Client: The target is HPr, a bacterial phosphocarrier protein, here from Lachnospiraceae.

Target sequence: MVEGVARISNPTGLHARSASQFTHFTNKFKCKIHLVQDDVISNAKSILNVLVLGLEQGMDVTVRVDGPNEKNVLKEVINYIETLED

Starting nanobody: EVQLVESGGGLVQPGGSLRLSCAASGSVFNVIVMAWYRQAPGKGRELVAGIFSNGIIYYADSVKGRFTISRDNAKNTLYLQMNSLRPEDTAVYYCAFAIQRRGTGRLRSYWGQGTLVTVSS

Predicted starting complex, target first:
């Protein structure tokens, strides 16, 4: 299991469309992937979890990855979040 | 501004039932998701059940078949019927609403203060 921090940079954050696209992306990996903010642990493969997390521009979120190739998967997920565009 | 207040928690024996309520007040419109989370002692807060605005419902595997989420949109109230309760269901239960703000498309989540459910063995 590895962790890293991603910063939300796009103006609308993880909203309905970007949240759907994000979960489609994360579902490509065999790893367990969670987003952690404060004491809330959210399955990054579940659009409902991602939406309730309420990630907005300028927020930091911890990405937690556990599974095959977890270090590279972590880098890919962080990069995806940090390069989101509206 | 939106305020959420949970109620209905308490002490119950294994196999018992409780019904939780979450009343929302304030500027409650464009609600995208309504959900129940729970936080057991020493653990993170995790999703139990949720309803999308389009009516699609989600349950965590650990509660499927035992818990039923429902809503009353006219009263802006979310419910969780909990049946066949087990000691591992002991937690503080929180409701959360994810609301889309006008003009920007941004989501904001609001959380209640929590209601304690204790299932004694």
């Amino acid at each position: 299991m590895v962790e890293g921090v991603a910063r939300i940079s796009n103006p609308t954050g993880l909203h309905a469309r970007s949240a759907s696209q994000f979960t489609h992306f994360t579902n490509k990996f065999k790893c367990k992937i969670h987003l952690v903010q404060d004491d809330v642990i959210s399955n990054a493969k579940s659009i409902l979890n991602v939406l309730v997390l309420g990630l907005e521009q300028g927020m930091d979120v911890t990405v937690r990855v556990d599974g095959p190739n977890e270090k590279n998967v972590l880098k890919e997920v962080i990069n995806y979040i940090e390069t989101l565009e509206d | 501004e939106v305020q959420l207040v949970e109620s209905g928690g308490g002490l119950v024996q294994p196999g018992g039932s409780l019904r939780l309520s979450c009343a929302a007040s304030g500027s409650v419109f464009n609600v995208i998701v309504m959900a129940w989370y729970r936080q057991a002692p020493g653990k993170g807060r995790e999703l139990v059940a949720g309803i999308f605005s389009n009516g699609i419902i989600y349950y965590a595997d650990s509660v499927k078949g035992r818990f039923t989420i429902s809503r009353d949109n006219a009263k802006n109230t979310l419910y969780l019927q909990m049946n066949s309760l087990r000691p591992e269901d002991t937690a503080v239960y929180y409701c959360a609403f994810a609301i889309q703000r006008r003009g920007t498309g941004r989501l904001r989540s609001y959380w209640g203060q929590g209601t304690l459910v204790t299932v004694s063995s």

Where is the site?

Consultant: It centers on the target's hydrophobic helical stretch I47 to L53, flanked by strand residues V40 and I41 and by loops carrying T12, H15, D39, S46 and E56. Numbering is sequential along each chain, without an antibody scheme. All structures and outcomes here are computed predictions, not measurements.

Client: Round one makes F52V in the binder's CDR2 and L107F in CDR3. What happens?

Consultant: F52 rests against target I47 and L48, and L107 against target L51. The pair is disfavored by the calculation. The new valine keeps only L48, while F107 reaches target H15, L51 and G54. The ring's wider reach may not offset the shorter side chain at 52, though either mutation could be responsible.

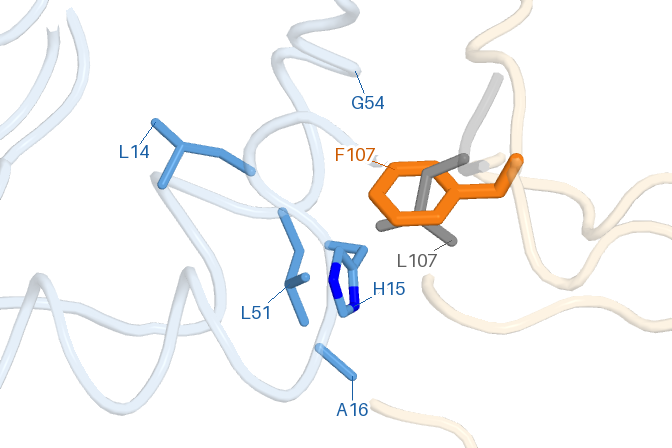
L107F near target H15, L51 and G54, with the old side chain gray, the new one orange and target residues blue. The close-ups each come from a single predicted structure, whose polar contacts are dashed; the text follows the consensus of the predictions, so the two can differ.

Client: What about G50V with F52M, both in CDR2?

Consultant: G50 grazes target L48, which F52 covers along with I47. The calculation strongly disfavors this pair. No reliable pose emerges, so there are no new contacts to read. A side chain at 50 might crowd L48.

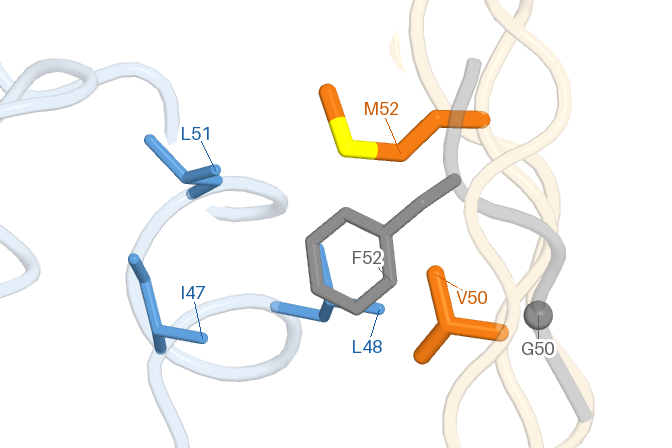
G50V and F52M near target I47, L48 and L51.

Client: And F52Y with A98S in CDR3?

Consultant: F52 lies on target I47 and L48, and A98 brushes target L51 and V52. This is also strongly disfavored, and the binder cannot be placed with confidence. Both mutations bring a hydroxyl toward a nonpolar surface, where burying it may be costly.

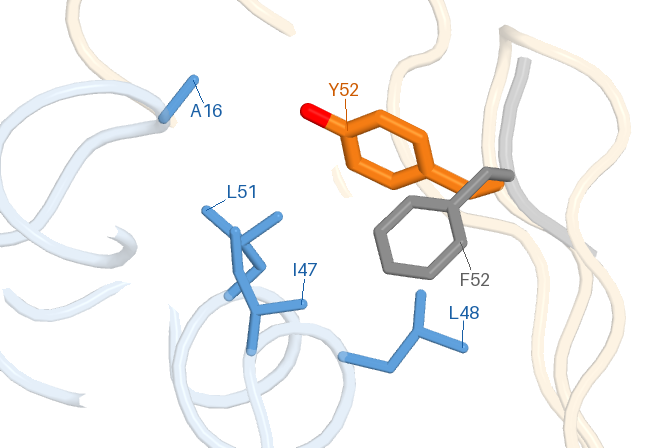
F52Y near target I47, L48 and L51.

Client: Round four combines I51Y and F52A in CDR2.

Consultant: Binder I51 only skims target L48, whereas F52 packs against it and I47. The calculation disfavors the change. Y51 finds no steady partner, A52 hardly reaches L48, and binder L47 loses its packing there too. Uncovering that leucine probably outweighs a new backbone hydrogen bond between binder L107 and target H15.

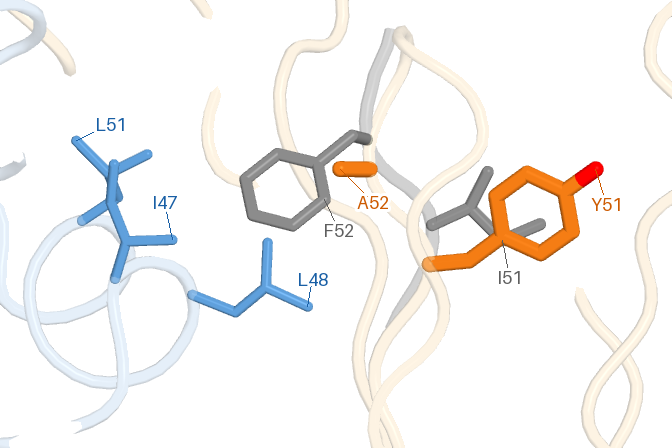
I51Y and F52A near target I47, L48 and L51.

Client: How do R106V and S109A fare in CDR3?

Consultant: R106 hydrogen-bonds to the backbone of target P11, and S109 to that of target V52. The pair comes out disfavored, with no dependable pose. Neither new side chain can make such a bond, but that is only a possible explanation.

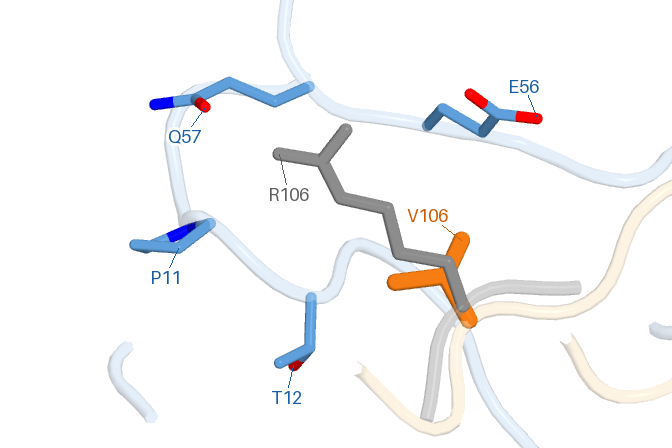
R106V near target P11, T12 and E56.

Client: What does F52L do alone?

Consultant: It replaces the ring lying on target I47 and L48, and it is strongly favored by the calculation. The leucine packs on L48 only, so added contact does not explain the gain. Its shape may fit better than a flat ring while supplying more cover than valine or alanine. F52L enters the parent sequence.

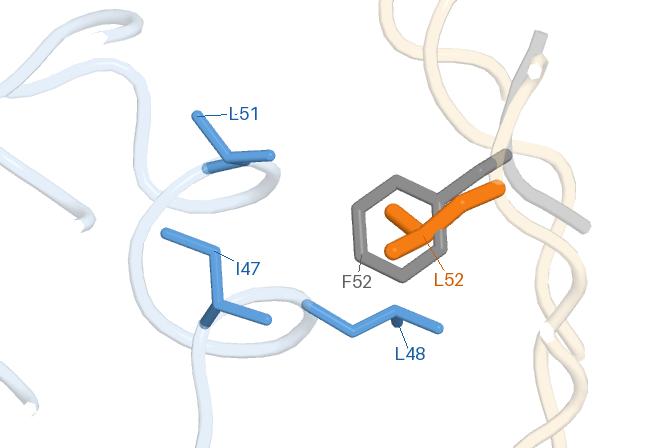
F52L near target I47, L48 and L51.

Client: Round seven makes I32L and V33L in CDR1.

Consultant: I32 lightly touches target L51, and V33 sits against target L48, L51 and V52. The calculation strongly disfavors the pair and yields no trustworthy pose. Position 33 is already closely surrounded, so leucine may be too large there.

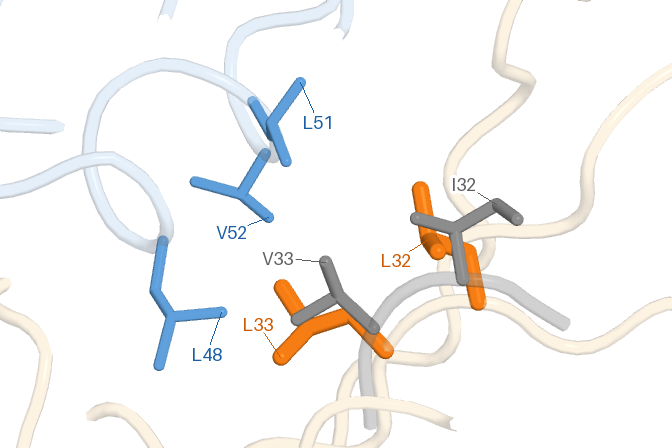
I32L and V33L near target L48, L51 and V52.

Client: What about R106A?

Consultant: In this parent sequence, R106 only grazes target H15 and E56. The calculation is indifferent to its removal. Alanine sits at the fringe of target T12 and E56, suggesting that the arginine contributes little at this stage. The parent sequence keeps R106.

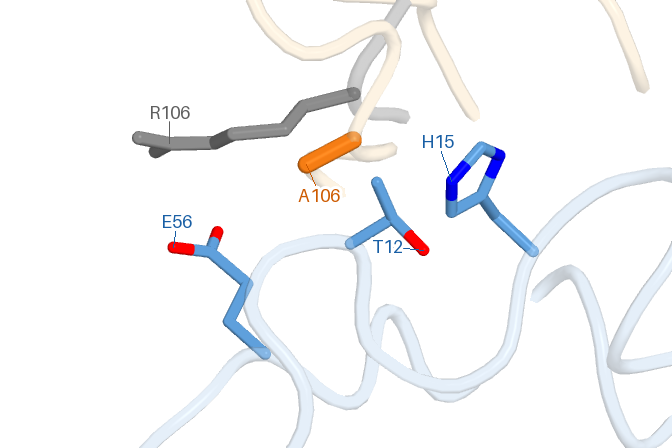
R106A near target T12, H15 and E56.

Client: And V33A with G105P in CDR3?

Consultant: V33 contacts target L48, L51 and V52, while G105 just brushes target H15. Together they are strongly favored. A33 retains L51, and P105 packs on target T12 and H15. Binder I32 now settles on target L51, and binder L107 on H15. Alanine may let the surfaces close while proline stiffens the loop, but the credit cannot be divided. Both join the parent sequence.

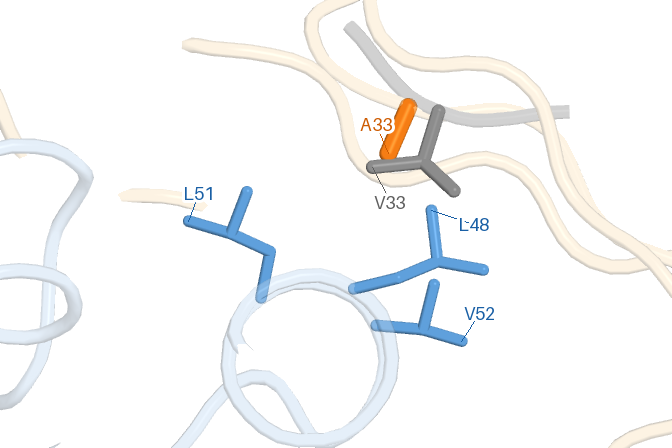
V33A near target L48, L51 and V52.

Client: Round ten pairs I32V with Y58E in CDR2.

Consultant: I32 packs on target L51, and Y58 on target L48. This pair is favored by the calculation. V32 keeps the L51 contact, while E58 hydrogen-bonds to target S46. A carboxylate plausibly suits that polar edge of the patch, though neither mutation is tested alone. The parent sequence takes both.

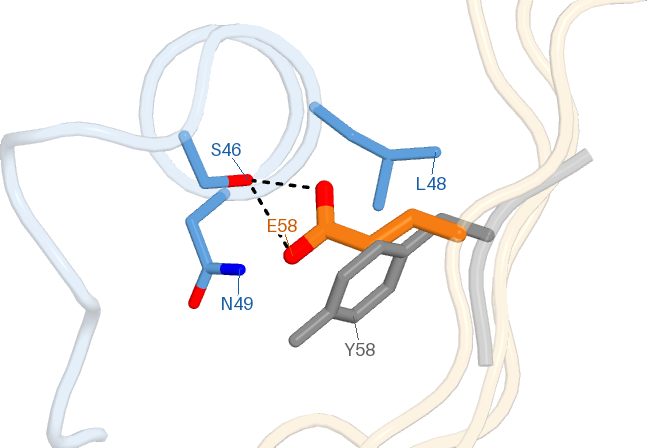
Y58E near target S46, L48 and N49.

Client: What does L107I change?

Consultant: L107 spans target H15 and L51. The swap is neither favored nor disfavored. Isoleucine holds H15 alone, and binder V32 and A33 also lose their packing on L51. A new hydrogen bond from binder Y37 to target N49 may compensate. The parent sequence stays as it is.

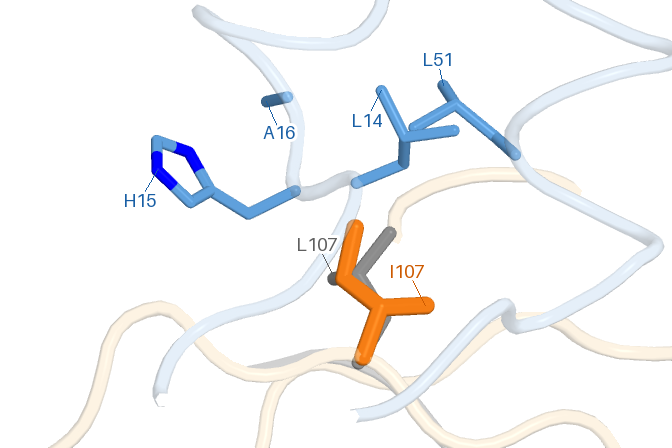
L107I near target H15 and L51.

Client: And V32I with L107V?

Consultant: V32 leans on target L51, and L107 on both H15 and L51. The calculation finds little difference, so neither is kept. I32 maintains its contact, V107 keeps only H15, and binder A33 comes off L51. Both positions seem to accept similar aliphatic side chains.

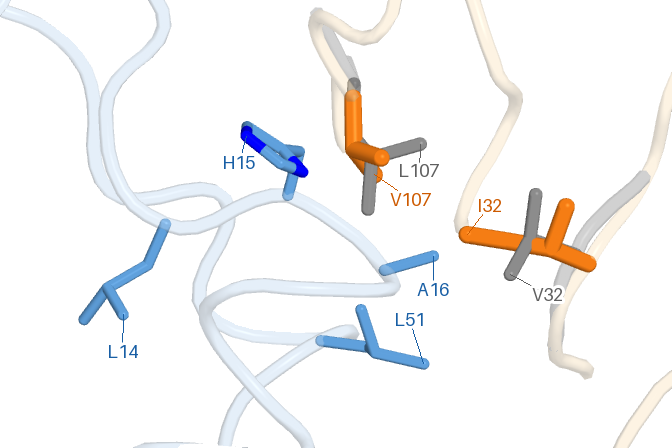
V32I and L107V near target H15 and L51.

Client: Round thirteen makes V32L and S109A.

Consultant: V32 packs on target L51, and S109 bonds to the backbone of target V52. The result is about level with the parent sequence, which is retained. Both new residues make only glancing contacts, and binder Q39 loses its hydrogen bond to target D39. New packing, binder L52 on target I47 and binder A98 on target L51, may balance that. The serine's bond looks dispensable here, and tolerance of L32 points toward V33L in round seven, although the background differs.

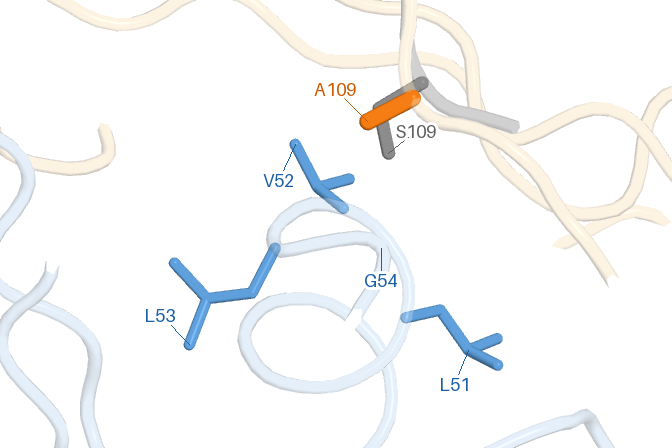
S109A near target V52, L53 and G54.

Client: How about I51L with L107P?

Consultant: Binder I51 skims target L48, while L107 covers target H15 and L51. The calculation disfavors these mutations. The leucine at 51 remains marginal, and P107 scarcely reaches target L51. Binder V32 and A33 lose that residue too, and binder Y37 leaves target V40, although binder R106 and S109 gain packing. Proline may distort CDR3 here and leave H15 and L51 poorly covered.

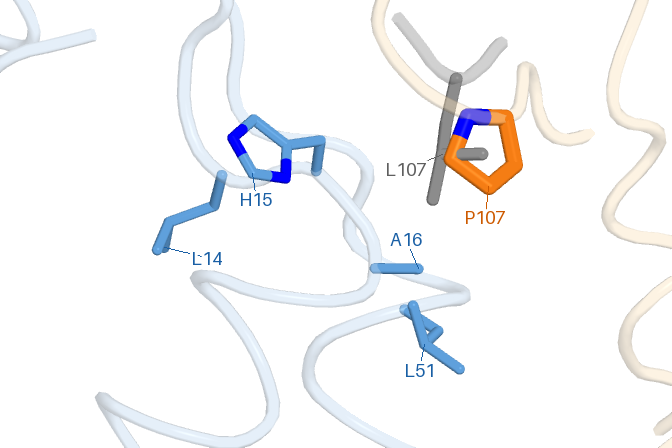
L107P near target H15 and L51.

Client: What of L107H with S109F?

Consultant: L107 lies on target H15 and L51, and S109 bonds to the target's V52 backbone. The pair is strongly disfavored. H107 packs on target L51 and hydrogen-bonds to its backbone, and F109 packs on target L51 and V52, but the pose shifts. Despite gains around target I47 and L48, binder V32 and A33 lose L51, and Y37 loses V40. The rings may force a poorer overall fit.

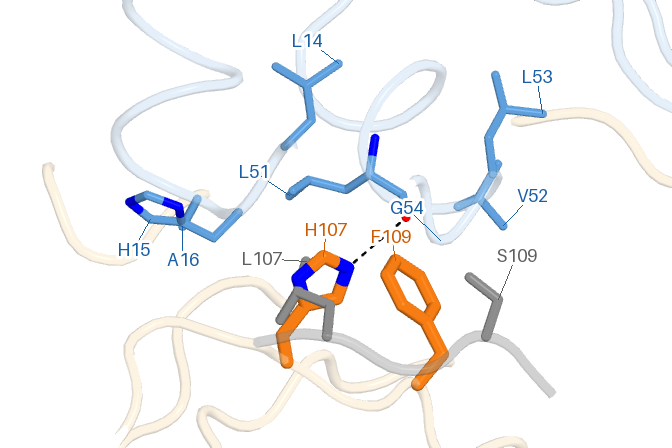
L107H and S109F near target H15, L51 and V52.

Client: And G50L with R106Y?

Consultant: G50 grazes target L48, while R106 now packs on target T12 and forms a salt bridge with E56. The calculation strongly disfavors the combination, and no credible pose results. Losing the salt bridge could matter, but round two also enlarges G50 with the same result, which suggests crowding.

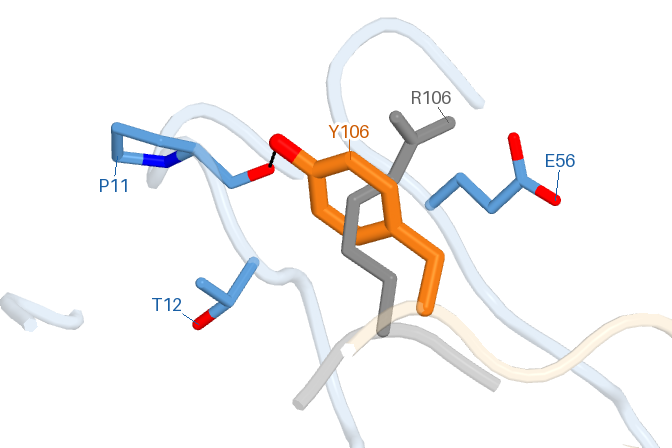
R106Y near target P11, T12 and E56.

Client: Which design is best overall?

Consultant: The parent sequence from round ten, carrying I32V, V33A, F52L, Y58E and G105P. It is strongly favored over the start, and its predicted interface is confident.

Final sequence: EVQLVESGGGLVQPGGSLRLSCAASGSVFNVVAMAWYRQAPGKGRELVAGILSNGIIEYADSVKGRFTISRDNAKNTLYLQMNSLRPEDTAVYYCAFAIQRRGTPRLRSYWGQGTLVTVSS

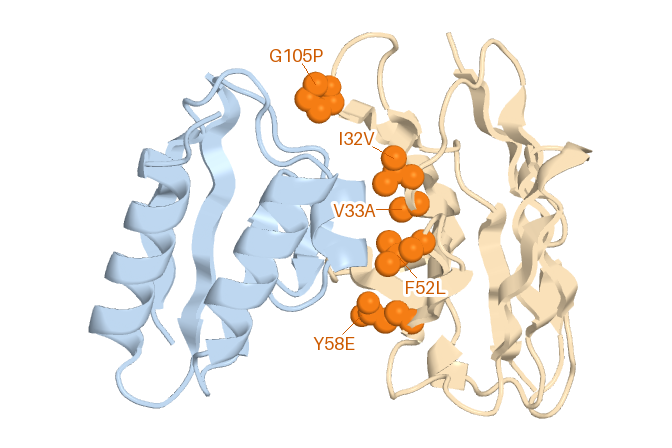
The whole final complex, with the target pale blue, the binder pale orange and side chains that differ from the start as orange spheres.

Client: What does this target want from a binder?

Consultant: The predictions favor moderately sized nonpolar side chains over its helical patch. Binder L52 and L47 cover target L48, while binder V32, A33 and L107 surround target L51. Leucine at 52 has the clearest support, and 32 and 107 tolerate similar aliphatic residues. Proline at 105, against target T12 and H15, is favored together with alanine at 33.

The framework supplies contacts that no round mutates. Binder Y37 and W111 cover target V40 and V52, binder Q39 and R45 engage target D39, and R45 also makes backbone hydrogen bonds with D39 and I41. Polar groups suit the rim, with binder E58 at target S46, binder R101 and R106 at target E56, and binder S109 at the target's V52 backbone, though R106 and S109 each appear replaceable in some backgrounds.

The predictions argue against enlarging binder G50 or position 33, shrinking 52 to valine or alanine, adding hydroxyls at 52 and 98, and placing proline at 107 or aromatic rings at 107 and 109. These cautions all come from paired mutations, so each remains an inference.